Reading a minibinder interface on BtrW

The surface this binder covers on BtrW, a bacterial serine/threonine-protein kinase, consists of several helices and a neighboring loop, with hydrophobic side chains lying among charged ones. The binder is a helical miniprotein of 76 residues. All structures and binding outcomes here are predictions from modeled complexes, not measurements.

Target sequence: MIMKKMPARVESLHELLTFIRAEAKKRGFSESALNRIELVAEEALVNVFVHGYAKGQGQVEVRCLVADDPSLTIEIHDTGVAFDPLSLADPDVQSDLTKRKIGGMGVFFIRKMTDRVAYRREGNSNILAMTFLNR

Starting binder: RRIELSREDRAELIAIARNLAGRKGKLENFRPELLESLRAALTPEEIAGFVAKPLSVAEYVAFKRNREAHQEEILR

Predicted structure:
Amino acid sequence: MIMKKMPARVESLHELLTFIRAEAKKRGFSESALNRIELVAEEALVNVFVHGYAKGQGQVEVRCLVADDPSLTIEIHDTGVAFDPLSLADPDVQSDLTKRKIGGMGVFFIRKMTDRVAYRREGNSNILAMTFLNR
Amino acid sequence: RRIELSREDRAELIAIARNLAGRKGKLENFRPELLESLRAALTPEEIAGFVAKPLSVAEYVAFKRNREAHQEEILR
């Protein structure tokens, strides 16, 4: 496991994405897969920047986890307010016309671009885990 | 299959795609499932236009924050 922690704001984005891309490249992901991983990670990080901290005074930690199978799991950790972004990405468009939630399309995008995505809360930390298979 | 999105959800999806087009979000980098979903929710013109009108990350963040402020005002 390797990790990088930075202020949870837009100015940190480039360095965090560069870190993620470098770790995925070490795992042998193709350029197309590296681009896809970076796009998904950006959306996840922007969600933390927007939702995680009322005054933008928090931190975000990216953890890159490898398993025995050829995959990469990227975890986005924040200690902001409890926020499960995956609950926003469960649109039942036909039955949700009377329930309107702002957001959720970003996580819909994440679900479509990752092989596996899961949320968990551990203590005061939100953790979004995104897994990419390197076939 | 065609998916009906609210005006707000459509605007958000378009903003996401425009932000990604400004970076490395070429359509060939999208997974087939995502492309199918985009075609079901957006017109061909909207999809083709993402590259022509990219958003910076700062503009995208401002878009998301503005939508949160609007939602908070509605709930008041």

Each step makes one or two substitutions in the current lead, the best design so far, and is judged against it.

Problem: Binder L13 rests on target M105, while binder K24 forms a salt bridge with target E38, close to N35 and R21. Do L13E and K24L together compromise recognition of the target?

Solution: Yes, predicted recognition is compromised, and the starting design stays. No reliable pose emerges. Burying a charge or losing the salt bridge could be responsible.

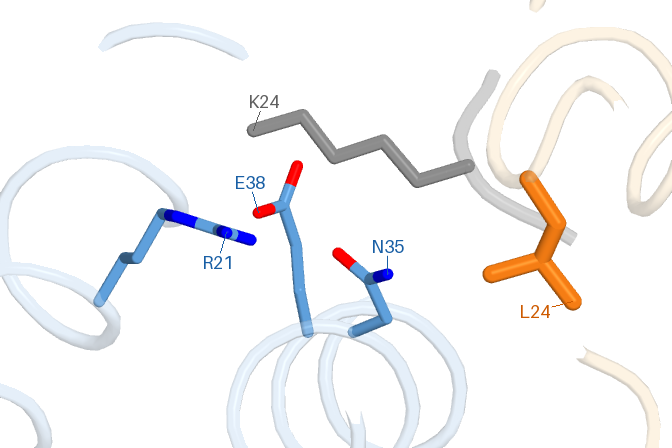
K24L beside target R21, N35 and E38, with the old side chain gray, the new one orange and target residues blue. Here and below, any dashes link polar atoms that lie close in one sampled model; the text follows the consensus of the predictions, so the two can differ.

Problem: V57, in the binder's fourth helix, leans against target L13. If the current lead acquires V57A, which direction would binding move?

Solution: Probably nowhere; the prediction stays flat, and valine is kept. Alanine only grazes target V10, L13 and E42, suggesting that valine's packing contributes little.

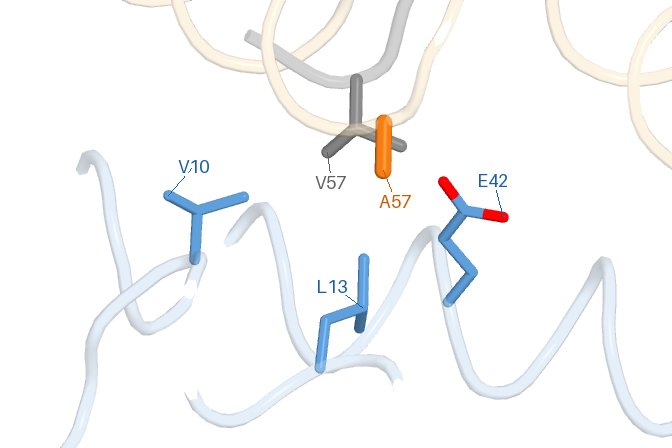
V57A with target V10, L13 and E42.

Problem: Binder L34 sits against target F109, K112 and M113. Binder K64 pairs with target E43 and contacts V46, N47 and V50. Suppose L34I and K64E were introduced. What would happen to binding?

Solution: It is predicted to weaken greatly, so both are dropped. The model finds no convincing placement. Glutamate may repel target E43, though isoleucine's branching could also disturb the packing.

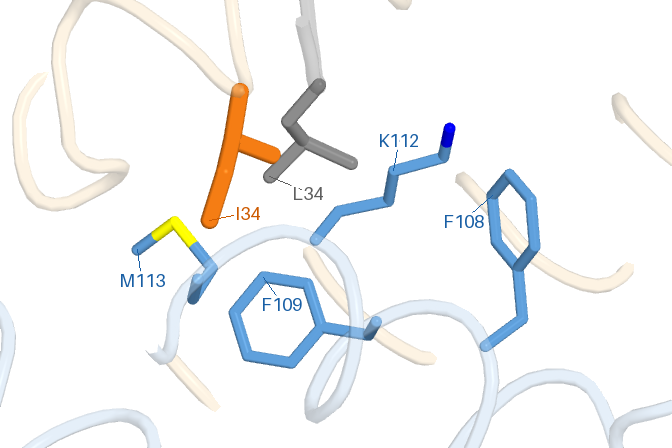
L34I laid onto the earlier design's pose, with target F108, F109, K112 and M113.

Problem: F30, in a binder loop, just brushes target M113. Does F30M compromise recognition?

Solution: No, modeled recognition is essentially unaffected, and the current lead stands. Methionine makes no lasting target contact, but there was apparently little to lose.

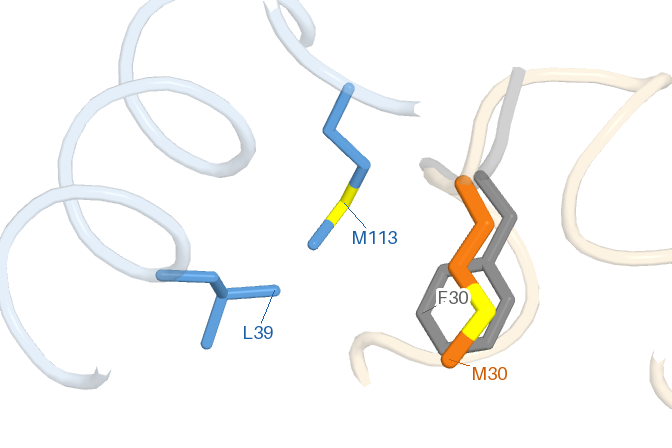
F30M near target L39 and M113.

Problem: If that lightly engaged phenylalanine instead becomes leucine, F30L, which way would binding move?

Solution: It is expected to stay level, so F30 remains. Leucine does settle against target M113, a reminder that an added contact need not bring a gain.

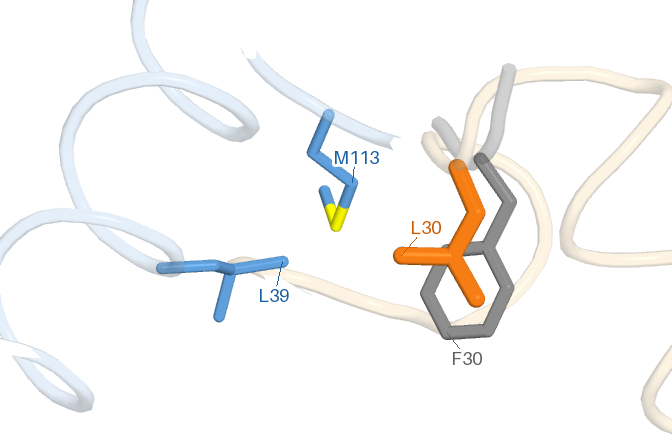
F30L near target L39 and M113.

Problem: In the binder's first helix, D9 touches target M105, and L20 lies against target L39 and F109. Suppose D9T and L20Q were introduced. What would happen to binding?

Solution: It is predicted to improve, and this variant becomes the current lead. T9 contacts target R100 as well as M105, while Q20 keeps target L39 and hydrogen-bonds to E42. Either could explain the gain, and contacts shift elsewhere too.

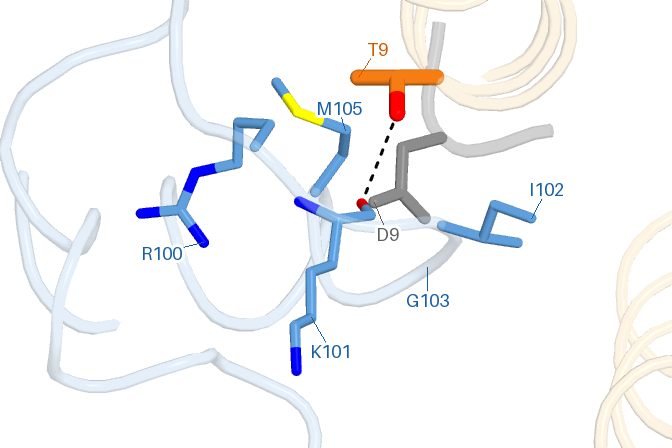
D9T with target R100, K101, I102, G103 and M105.

Problem: Binder loop residue N29 has no consistent target partner in the current lead. Does N29W compromise recognition?

Solution: Yes, severely in the prediction, and asparagine stays. With no trustworthy pose, contacts cannot explain why. Tryptophan may be too bulky for this loop.

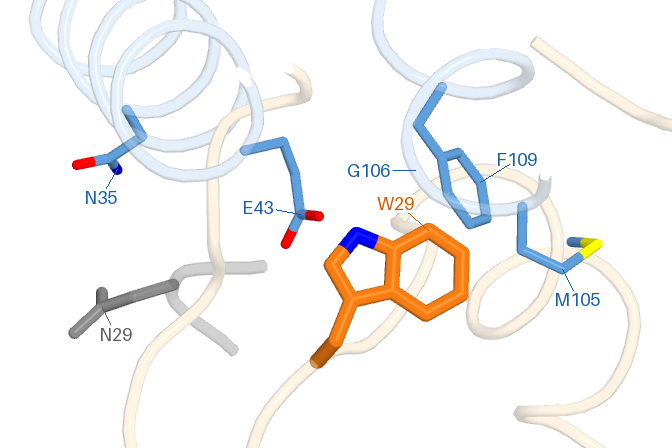
N29W laid onto the earlier design's pose, with target N35, E43, M105 and F109.

Problem: Binder Q20 touches target L39 and hydrogen-bonds to E42. If the current lead acquires Q20N, which direction would binding move?

Solution: Downward, by prediction, so glutamine is retained. Asparagine contacts target L39 and F109 but lacks the hydrogen bond. Being one carbon shorter, it probably cannot bring its amide to target E42.

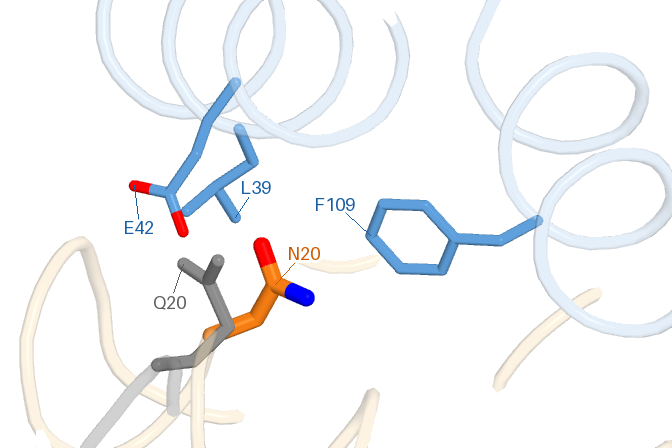
Q20N with target L39, E42 and F109.

Problem: Binder E12 lies against target G103 and M105, hydrogen-bonding to the latter's backbone, and binder N19 hydrogen-bonds to target E42. Suppose E12I and N19K were introduced. What would happen to binding?

Solution: It is expected to weaken sharply, and neither is carried forward. No dependable complex is found. Isoleucine's side chain cannot hydrogen-bond, a plausible cause, although the lysine may contribute.

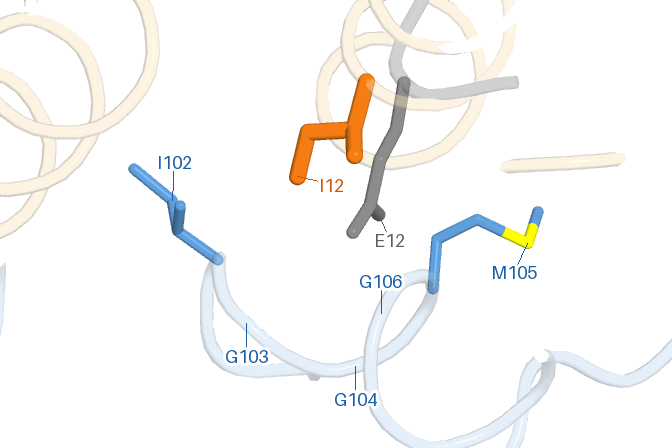
E12I beside target I102 through G106.

Problem: Binder Q20 still contacts target L39 and E42. Does the aromatic substitution Q20F compromise recognition?

Solution: Yes, computed recognition suffers, and Q20 stays. Phenylalanine keeps the contact with target L39 but offers E42 no hydrogen bond. Alongside the asparagine result, this suggests that both reach and polarity matter here.

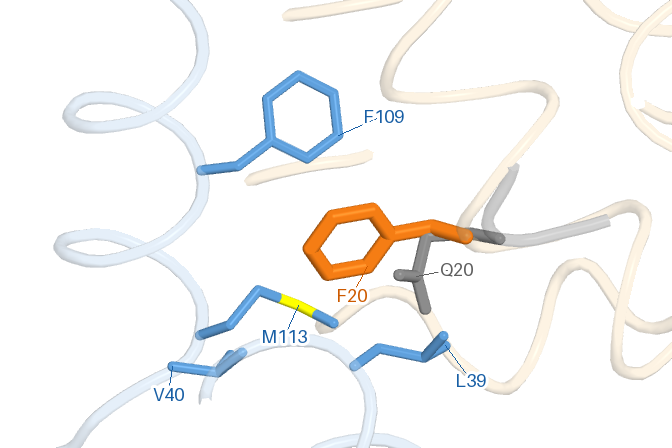
Q20F with the old binder laid onto the new pose, showing target L39, V40, F109 and M113.

Problem: Binder E12 contacts target G103 and bonds to the M105 backbone. If the current lead acquires E12T alone, where would binding go?

Solution: Steeply downward, the model predicts, so glutamate is kept. The pose is uncertain, but this step isolates position 12. Threonine is polar, yet probably lacks the length and charge to engage the target's backbone amides.

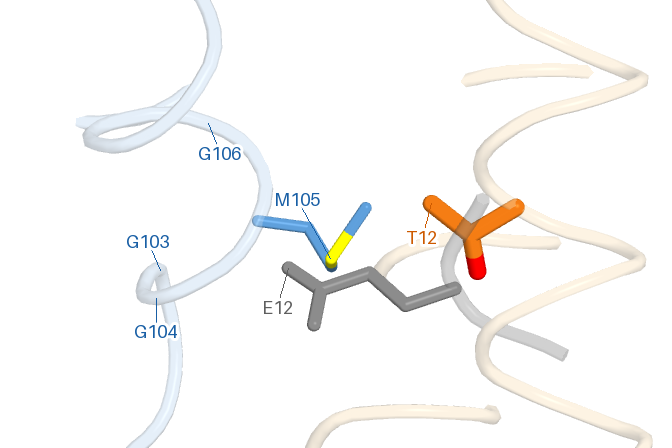
E12T beside target G103, G104, M105 and G106.

Problem: R31, in the loop before the binder's second helix, lies against target N35, L39 and M113. Suppose R31P were introduced. What would happen to binding?

Solution: It is predicted to improve greatly, making this the current lead. Proline keeps those contacts and adds target R36. Binder E33 gains a salt bridge to that arginine, and binder K24 a hydrogen bond to target N35. Proline may stiffen the loop while removing a positive charge near target R36.

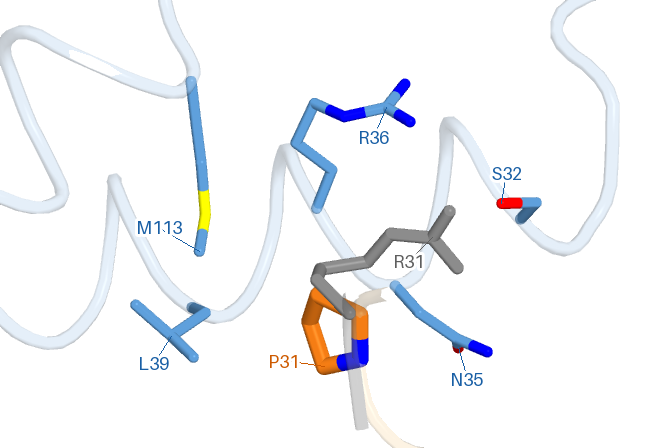
R31P with target S32, N35, R36, L39 and M113.

Problem: R67, in the binder's fifth helix, only skims target G103. Does R67P compromise recognition?

Solution: No, predicted recognition improves, and the substitution joins the current lead. Proline nestles against target I102, whose hydrophobic side chain probably suits a compact nonpolar ring better than a flexible, charged arginine.

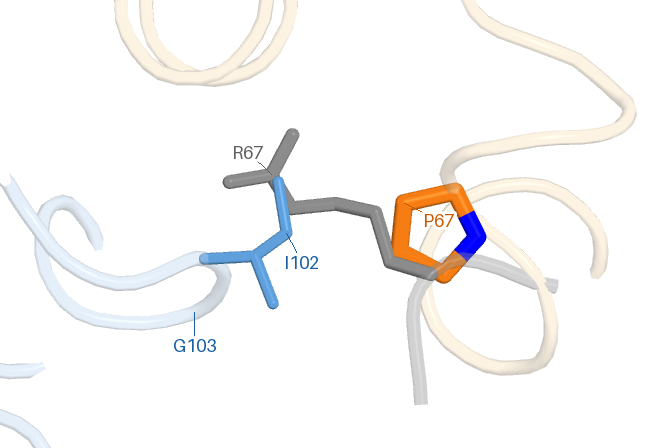
R67P with target I102 and G103.

Problem: Binder K64 forms a salt bridge with target E43 and touches V46. If the current lead acquires K64S, which direction would binding move?

Solution: Probably nowhere; the prediction is about level, and lysine stays. Serine scarcely reaches target V46 and V50, and binder P67 loses its contact with target I102. The salt bridge looks dispensable, so its loss alone is unlikely to explain the earlier result for L34I with K64E.

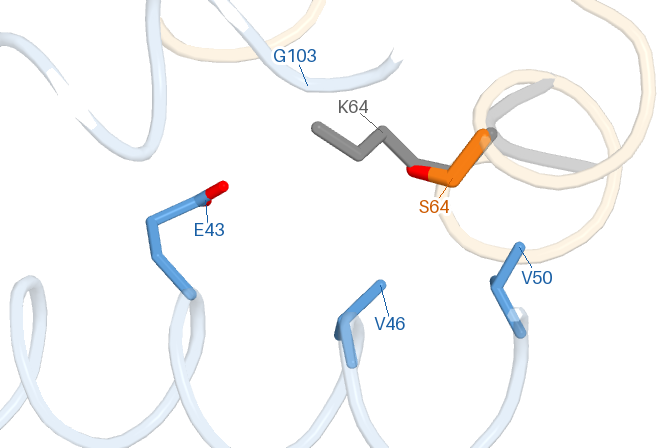
K64S with target E43, V46, V50 and G103.

Problem: E8, in the binder's first helix, rests on target I102. Suppose E8V were introduced. What would happen to binding?

Solution: Little change is predicted, and E8 remains. Valine also meets target I102, so either side chain seems adequate, although binder E12 loses its hydrogen bond to the target M105 backbone.

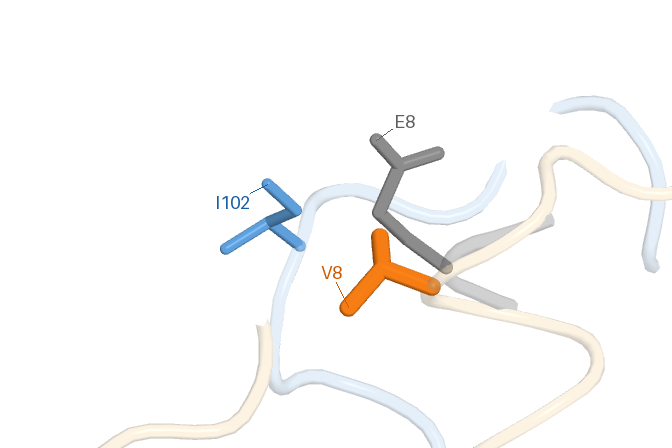
E8V beside target I102.

Problem: Binder loop residue E4 grazes target T98, and R65, in the binder's fourth helix, lies on target V50. Do the charge reversals E4K and R65E compromise recognition?

Solution: No, modeled recognition is about the same, and neither is adopted. Both new residues keep the old contacts, which presumably depend little on charge.

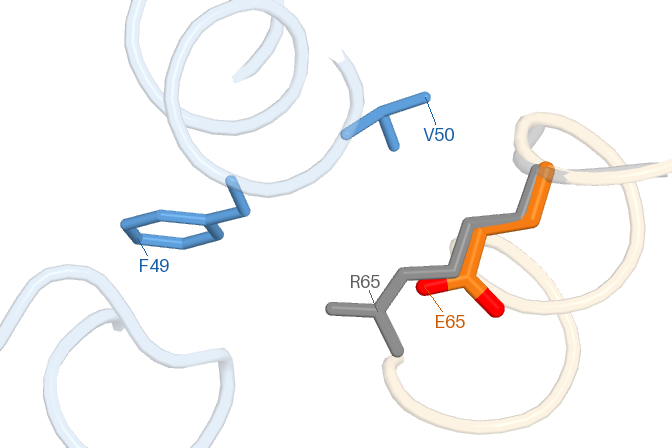
R65E with target F49 and V50.

The best design overall carries D9T, L20Q, R31P and R67P. It is predicted to bind far better than the start, with a confidently modeled interface.

Final binder: RRIELSRETRAELIAIARNQAGRKGKLENFPPELLESLRAALTPEEIAGFVAKPLSVAEYVAFKRNPEAHQEEILR

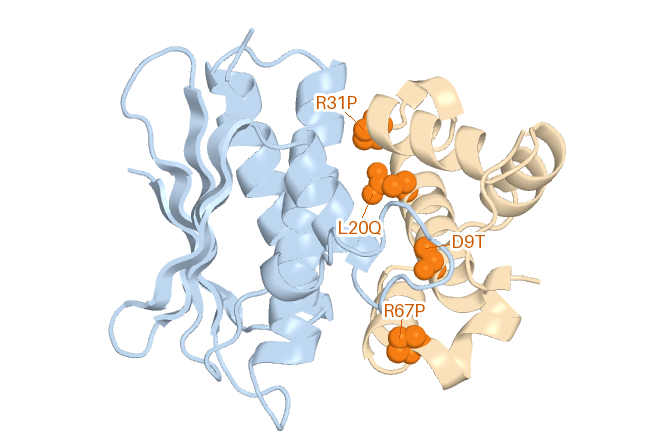
The whole final complex, with the target pale blue, the binder pale orange and side chains that differ from the start as orange spheres.

So what does BtrW want from a binder? Along the binder's first helix, the predictions favor glutamate at 12, facing the target backbone from G103 to M105, with hydrophobic L13 and I16 nearby on target F109. Glutamine at binder position 20 beats asparagine and phenylalanine, although its hydrogen bond to target E42 is absent from the final model, where binder N19 and R23 engage that glutamate. Threonine at 9 is supported only in combination with Q20.

The predictions also favor proline at binder position 31, against target R36, L39 and M113, and at 67, beside target I102. Binder positions 4, 8, 30, 57 and 65 tolerate the substitutions tried, and 64 accepts serine. The models argue against threonine at 12 and tryptophan at 29, and against the pairs L13E with K24L, L34I with K64E, and E12I with N19K, where the blame cannot be divided.